The target is a ClpX-type ZB domain-containing protein from Phycisphaerae.

Target sequence: MNEENATPQDFLCDFCEACWGEDRPMVEGHRGSLICGRCLTLAFDALWNRGQGVPRPETEVCIMCLSPNDDPVWISPARDTARICKRCAKQSAVMLERDKDCGWKRPML

Starting minibinder sequence: RTVEMTLAEAVEYLRTVDGVRATLRIDGDDERYTGWARLSDTGSKLLLFARDPDGRARLFQYYADQLEAYPDLRFIADTN

Folding the sequences together gives this model.
Amino acid sequence: MNEENATPQDFLCDFCEACWGEDRPMVEGHRGSLICGRCLTLAFDALWNRGQGVPRPETEVCIMCLSPNDDPVWISPARDTARICKRCAKQSAVMLERDKDCGWKRPML
Amino acid sequence: RTVEMTLAEAVEYLRTVDGVRATLRIDGDDERYTGWARLSDTGSKLLLFARDPDGRARLFQYYADQLEAYPDLRFIADTN
Repeated sequence: MNEENATPQDFLCDFCEACWGEDRPMVEGHRGSLICGRCLTLAFDALWNRGQGVPRPETEVCIMCLSPNDDPVWISPARDTARICKRCAKQSAVMLERDKDCGWKRPML
Repeated sequence: RTVEMTLAEAVEYLRTVDGVRATLRIDGDDERYTGWARLSDTGSKLLLFARDPDGRARLFQYYADQLEAYPDLRFIADTN
């Protein structure tokens, strides 16, 4: 088994399961979770622009920071175990806007 | 053979090869992440496609114009 030569196809967005690619930038969370730019657009828009975050389920945490904070979360419609809190969505947006290859920008209302 | 370098040196090294097996470590920390390292297609990012000891995929990305933020990181290239 050659675990040392992981390929891009092994790296999936935890929110939609799409593979990493040059056209699909990602941000890594605390234990290796990944959110791609397309999912981050949806999460940021819901949480910061439209106020559509939901209370975090008591037994669940944001998969990006793994912290039981009181921030509202966005839950992926594609994977209901994948949730990102409001502060992590903003921090991820700051990080991804630094990616000069893809030109990703947080959505504006 | 392995060659240890800073991230800045690693970006310059990676401009000369298509990729290399490499290990990322933090000075003073025992954790190491080994995988395949290369630059993104435009050369703007150092990418490391690694696995942790449990086999979980770990993607590390460092922007070539912001490397001063990571003075403690060491890049260990397997040049064999």

Every structure and every effect reported here came from a computer model's assessment of the interface, and none was measured.

## Trial 1: F49L and A57P

In the starting binder, F49 on strand 4 lay against the target's P8, F11 and W20, and A57 on strand 5 also touched F11. Swapping both improved predicted binding, and the pair was carried forward.

L49 kept the old contacts and added target A6 and T7, while P57 reached target D10 as well as F11. Binder R21 also gained a hydrogen bond to target N5. The target's N-terminal stretch may have settled better against this surface, though neither swap can be credited alone.

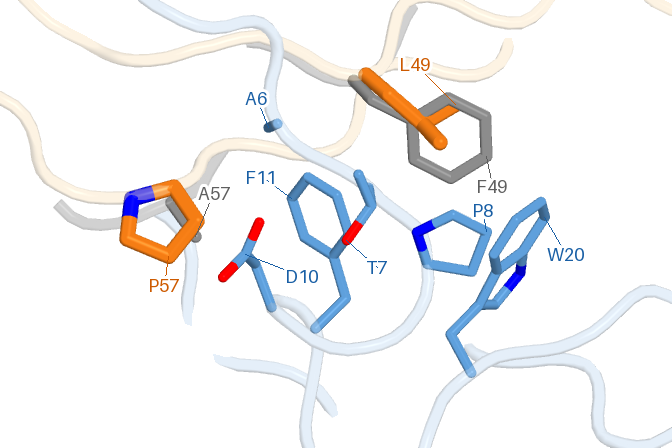
F49L and A57P near target A6, T7, P8, D10, F11 and W20, with old side chains gray, new ones orange and target residues blue. In every panel, a dashed line is a polar contact in that particular model; the discussion ignores those that don't recur across predictions.

## Trial 2: R21K and L47V

Binder R21 on strand 2 hydrogen-bonded to target N5, and L47 on strand 4 rested on target W20. Computed binding went down relative to the running best.

K21 found no lasting partner, V47 still touched W20, and binder L49 lost target T7. Shorter side chains may have loosened the fit at either site.

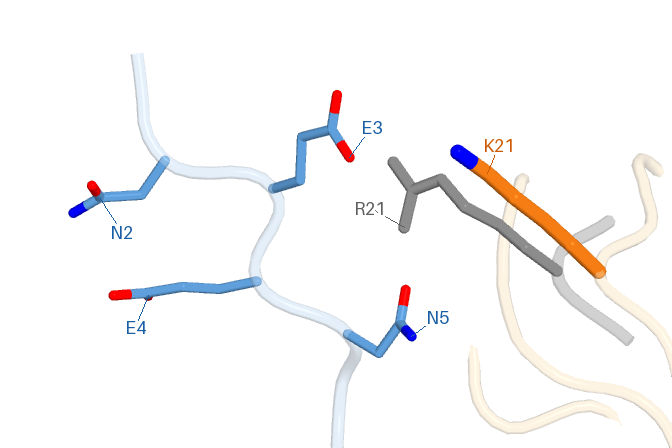
R21K beside target N2, E3, E4 and N5.

## Trial 3: L49H

This swap replaced the leucine nestled among target A6, T7, P8, F11 and W20. The modelled interaction got much weaker.

Histidine retained only F11 and W20. Its polar ring probably suited this largely hydrophobic patch poorly.

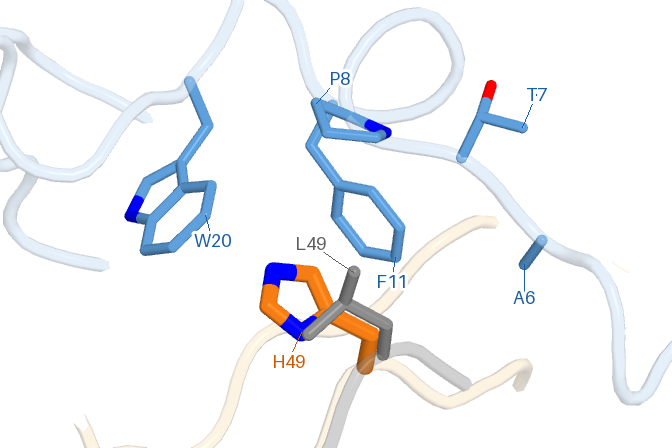
L49H among target A6, T7, P8, F11 and W20.

## Trial 4: L59K and Y63R

On binder strand 5, L59 sat against target F11, W20 and L34, and Y63 against target D99. The variant ranked far worse.

The model could not place the binder reliably, leaving no new contacts to read. Burying lysine's charge among hydrophobic residues is a plausible cause, although Y63R may have contributed.

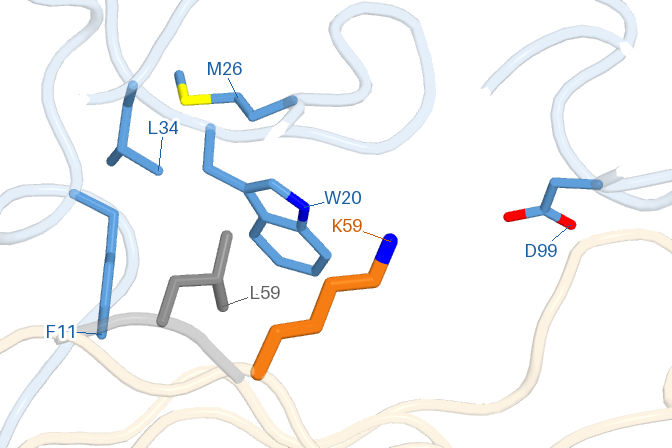
L59K with target F11, W20, M26, L34 and D99.

## Trial 5: S44H and Y63E

The binder's loop residue S44 hydrogen-bonded to target D101, while Y63 leaned on target D99. Predicted binding was essentially unchanged, and neither swap was kept.

H44 touched target K100, E63 put its negative charge near D99, and binder K45 gained contact with D101. The added packing may have offset the repulsion.

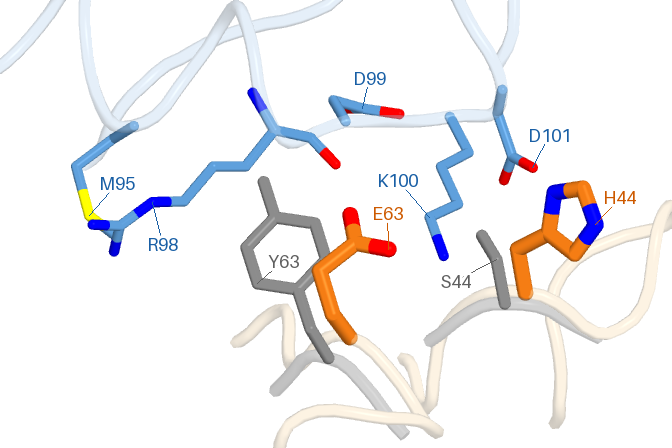
S44H and Y63E near target M95, R98, D99, K100 and D101.

## Trial 6: Q61W

Binder Q61, on strand 5, made a hydrogen bond to the backbone of target M26. Tryptophan here was predicted to destabilize the complex severely.

W61 lay against target M26 and V27 without that bond, and binder L49 lost its contact with target W20. The site seems to need a slim polar side chain that can pair with the target strand's backbone.

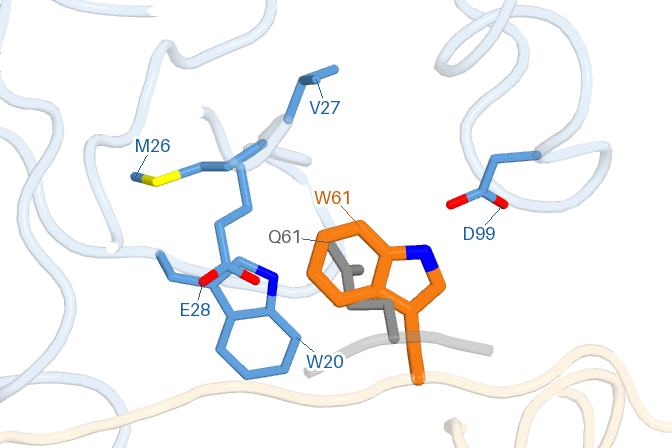
Q61W with target W20, M26, V27 and E28.

## Trial 7: L49F and Q61R

Binder L49, in the patch around target F11 and W20, returned to phenylalanine, while arginine replaced the glutamine bonded to target M26. Computed binding fell sharply.

No dependable binding arrangement emerged. Since the starting design had formed an interface with F49, suspicion falls more on Q61R, though the pair does not separate their effects.

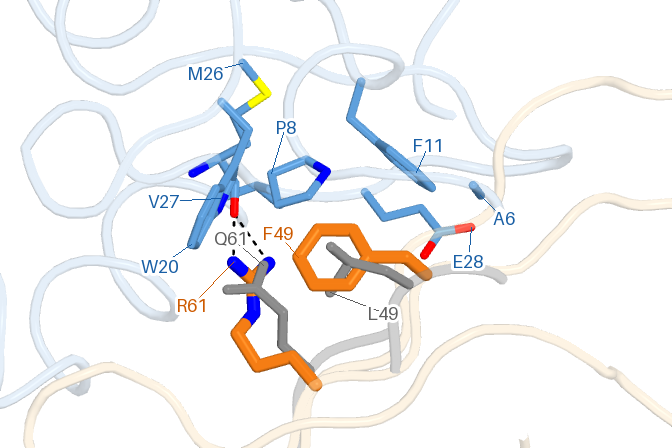
L49F and Q61R with target P8, F11, W20, M26 and E28.

## Trial 8: K45R and P57E

K45 on binder strand 4 formed a salt bridge with target D99, and P57 rested against target D10 and F11. With both swapped, predicted binding was greatly reduced.

The binder's position became uncertain. Arginine preserves lysine's charge, whereas glutamate would bring an acid close to D10 and remove proline's nonpolar ring, making P57E the likelier problem.

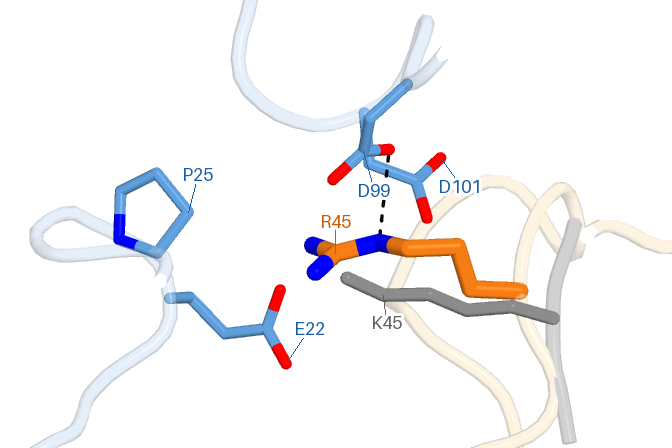
K45R near target E22, P25, D99 and D101.

## Trial 9: W36P

The large ring of W36, on binder strand 3, touched target N5. Proline strengthened the modelled interaction and became part of the running best.

P36 still touched N5. Elsewhere, binder T42 gained a backbone hydrogen bond to target D101 and binder Q61 packed against target E28, while binder D41 lost its backbone bond to target E22. Proline often disrupts strands, but here its small, rigid ring may have let the partners seat better.

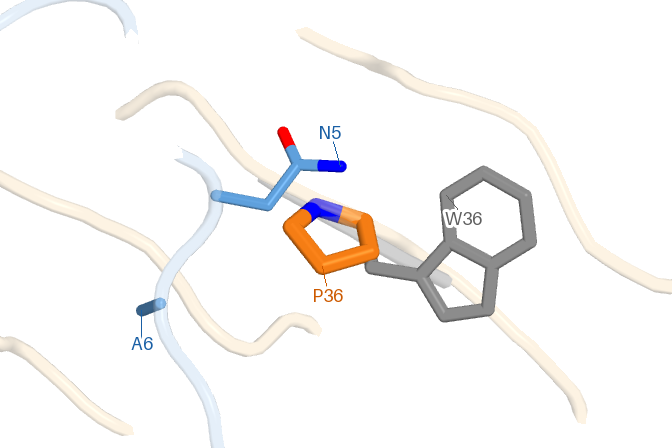
W36P beside target N5 and A6.

## Trial 10: A50I and D54Q

Binder A50 on strand 4 only grazed target A6 and F11, and D54, in a binder loop, had no consistent target partner. This pair ranked far below the running best.

Both new residues remained peripheral. Binder T42 lost its backbone bond to target D101, while binder R58 gained a salt bridge with target E28, among other shifts. The contacts do not readily explain so large a drop.

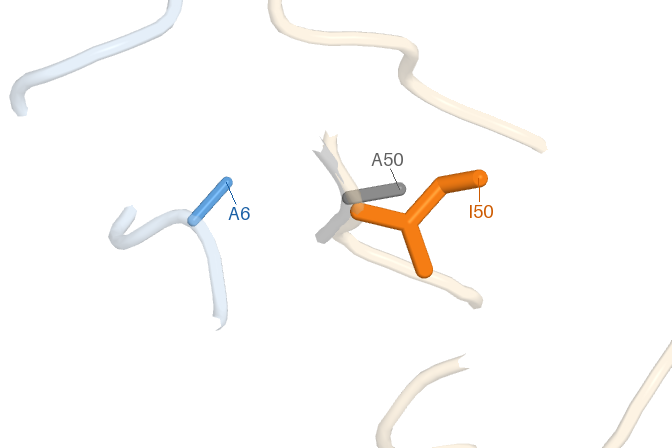
A50I beside target A6.

## Trial 11: K45H and Y63E

Both binder residues held target D99, K45 through a salt bridge and Y63 through packing and a hydrogen bond. Y63 now touched target M95 too. The swaps sent computed binding steeply down.

H45 touched D99 without a salt bridge, E63 hardly reached the target, and binder S40 and T42 each lost a hydrogen bond to target D101. Y63E had been tolerated alongside S44H, so losing lysine's positive charge near these acids probably mattered, although the running best had changed in between.

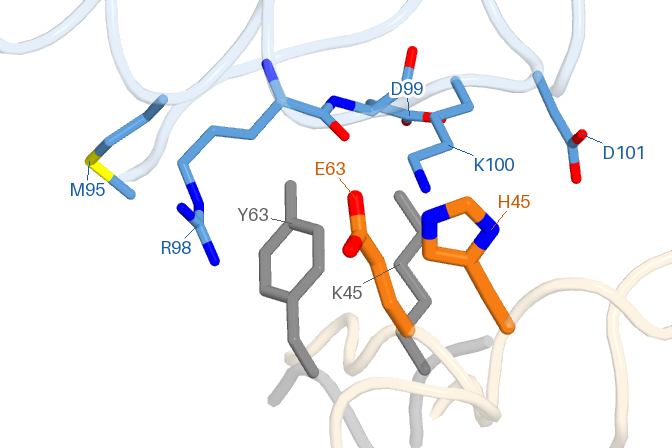
K45H and Y63E near target M95, R98, D99 and D101.

## Trial 12: R51K and F60R

R51 on binder strand 4 had a salt bridge to target D10, a hydrogen bond to the target's E4 backbone and a contact with target A6. Binder F60 on strand 5 just brushed target E28. Predicted binding was reduced.

K51 kept only A6. Binder R60 and R58 both formed salt bridges with E28, but binder Q61 stopped packing there. The new charge pairs apparently could not make up for the losses.

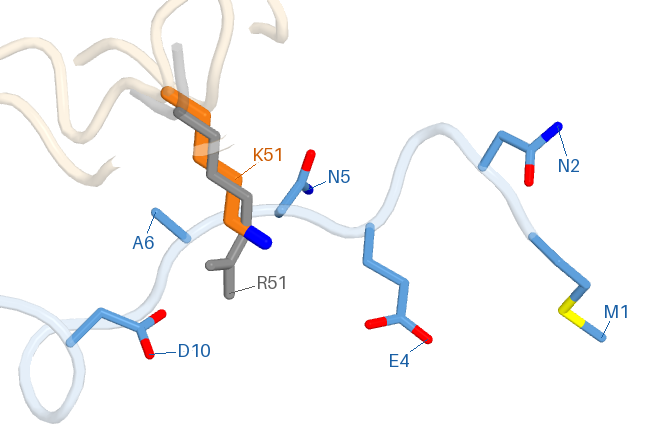
R51K with target E4, N5, A6 and D10.

## Trial 13: D41P and A50M

The binder's loop residue D41 sat near another acid, target E22, while A50 skimmed target A6 and F11. Together the swaps were predicted to stabilize the complex, and both were kept.

P41 made only glancing contact with target D101, and M50 remained as marginal as alanine. Relief of charge repulsion or a stiffer loop could explain the gain, but a contribution from methionine cannot be excluded.

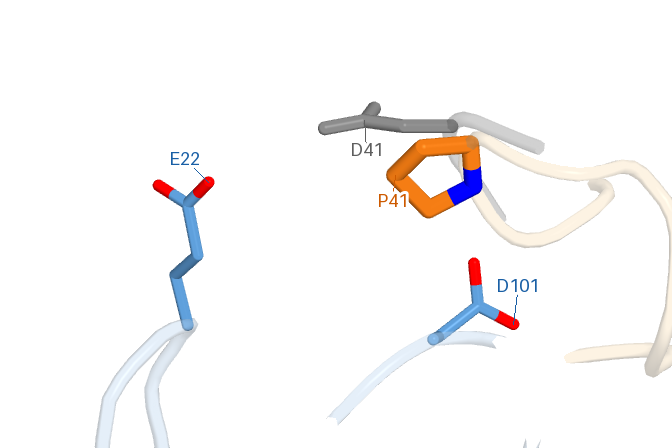
D41P with target E22 and D101.

## Trial 14: R51Y

Tyrosine replaced the binder arginine that engaged target E4, A6 and D10. Computed binding stayed about level, so the running best retained R51.

Y51 lay against target A6, D10 and F11 and hydrogen-bonded to D10. A neutral hydrogen bond plus ring packing could apparently stand in for the salt bridge.

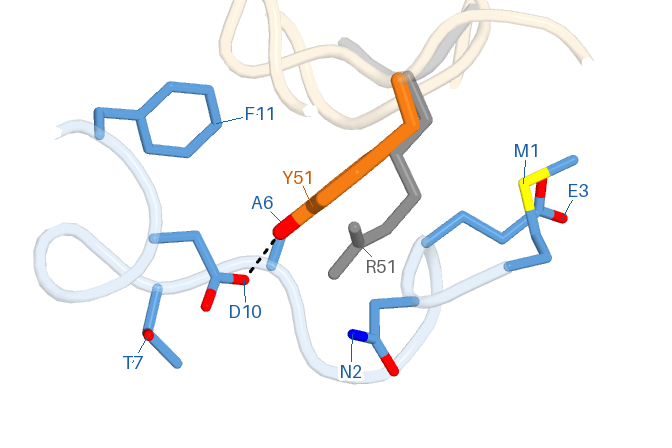
R51Y near target A6, T7, D10 and F11.

## Trial 15: R51F and P57L

Binder R51 and P57 shared target D10, the first through its salt bridge and the second by packing against it and neighbouring F11. The modelled interaction got weaker.

L57 preserved proline's contacts, but F51 touched only target A6. Phenylalanine lacks tyrosine's hydroxyl, and both it and lysine lost D10 in variants that ranked worse. That suggests a polar link to D10 matters, though each came with a second swap.

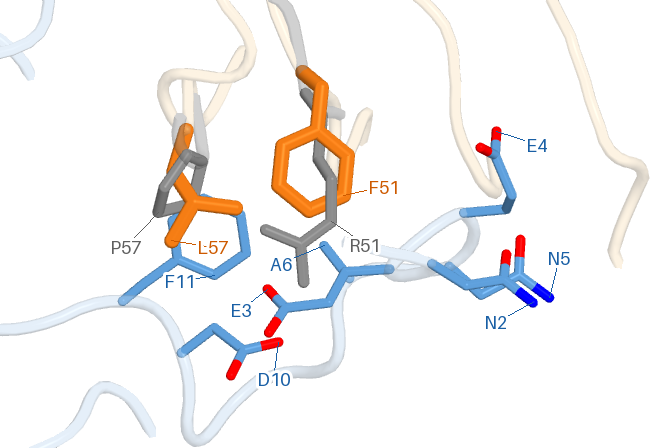
R51F and P57L with target E4, A6, D10 and F11.

## Trial 16: P36A and T42N

Binder P36 rested on target N5, and loop residue T42 both packed against and hydrogen-bonded to target D101. Predicted binding dropped substantially.

A36 scarcely reached N5. N42 kept the D101 bonds and added one to the backbone of target K100, but packing was lost at binder positions 42, 44 and 45. A close fit may count for more than an extra hydrogen bond, with either swap possibly responsible.

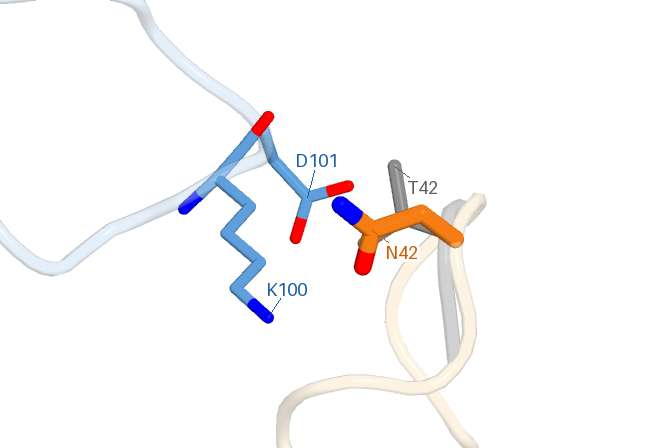
T42N beside target K100 and D101.

## Trial 17: S40N and L59Y

S40, in the same binder loop, hydrogen-bonded to target D101, while L59 filled the space by target F11, W20 and L34. The result ranked far worse than the running best.

The model settled on no trustworthy placement. Tyrosine may be too bulky and polar for leucine's site, which would fit the earlier result with lysine, but asparagine could also have disturbed the loop.

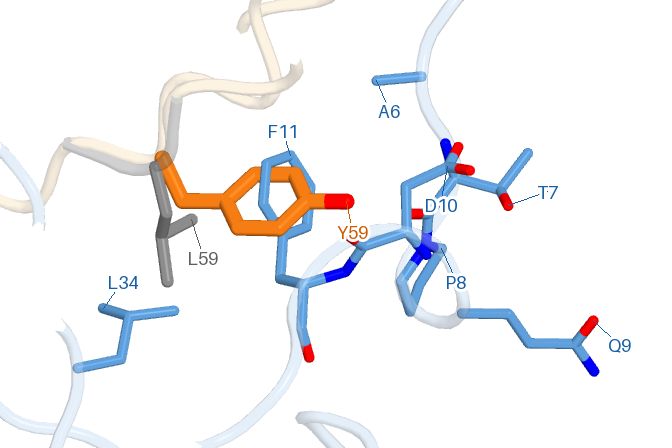
L59Y near target P8, D10, F11 and L34, with the variant laid onto the earlier design's pose.

## Trial 18: P41I and S44F

Binder P41 lightly touched target D101, and S44 hydrogen-bonded to that residue while contacting target K100. These swaps were predicted to destabilize the complex greatly.

I41 had no stable contact, and F44 only grazed D101. Two large hydrophobic residues probably suited this polar loop poorly, and removing proline may have loosened it.

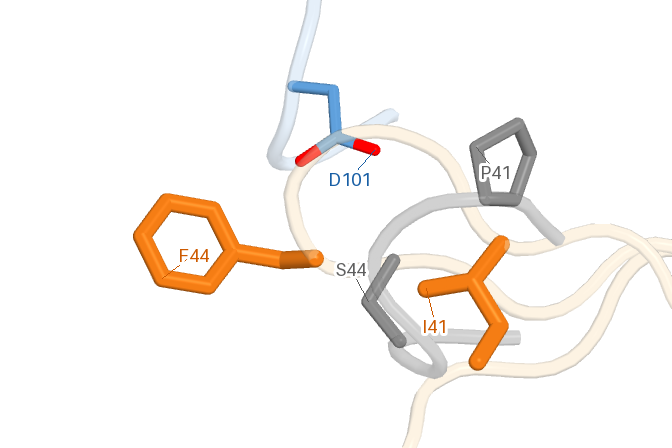
P41I and S44F near target D101, with the old binder laid onto the new pose.

## Trial 19: S40Y and Q66F

Binder S40 supplied a hydrogen bond to target D101, and Q66, in another loop, was in faint contact with target R98. Computed binding went down by a wide margin.

The binder shifted, bringing Y40 against target P8 and its T42 over to target W20 and E22, while contacts with target N5 disappeared. Tyrosine probably could not fit where serine had, although Q66F was not tested alone.

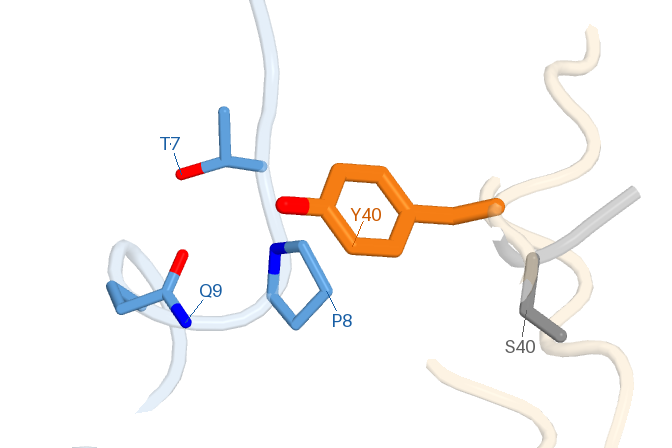
S40Y near target T7, P8 and Q9, with the old binder laid onto the new pose.

## The final design

The best design overall came from trial 13. It carried W36P, D41P, F49L, A50M and A57P, ranked far better than the start and had a confidently predicted interface.

Final sequence: RTVEMTLAEAVEYLRTVDGVRATLRIDGDDERYTGPARLSPTGSKLLLLMRDPDGRPRLFQYYADQLEAYPDLRFIADTN

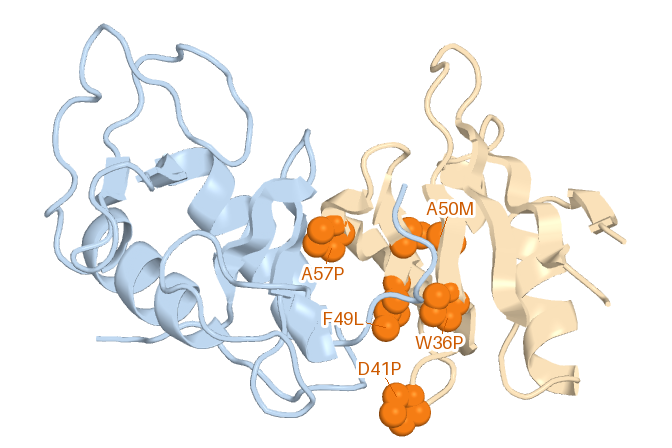
The whole final complex, with the target pale blue, the binder pale orange and side chains that differ from the start as orange spheres.

The predictions favor a hydrophobic centre, with binder leucines 47, 49 and 59 covering the target patch around F11 and W20, and prolines 36 and 57 meeting the target's N-terminal stretch. Beside it, they favor glutamine at binder position 61 for hydrogen bonds to target M26 and E28, and arginine or tyrosine at 51 to reach target D10.

At the target's acidic D99 and D101, the preferred arrangement is small hydroxyl-bearing residues at binder positions 40, 42 and 44, supported by a positive K45. Binder Y63 adds contact there, though it and S44 could be exchanged together for other polar residues with little predicted change.

The predictions argue against polar side chains at binder positions 49 and 59, bulk at 61, large hydrophobic residues in the 40–44 loop and an acid at 41 facing target E22. The warnings for 49 and 61 rest on single swaps and are the firmest, while the others are inferred from pairs.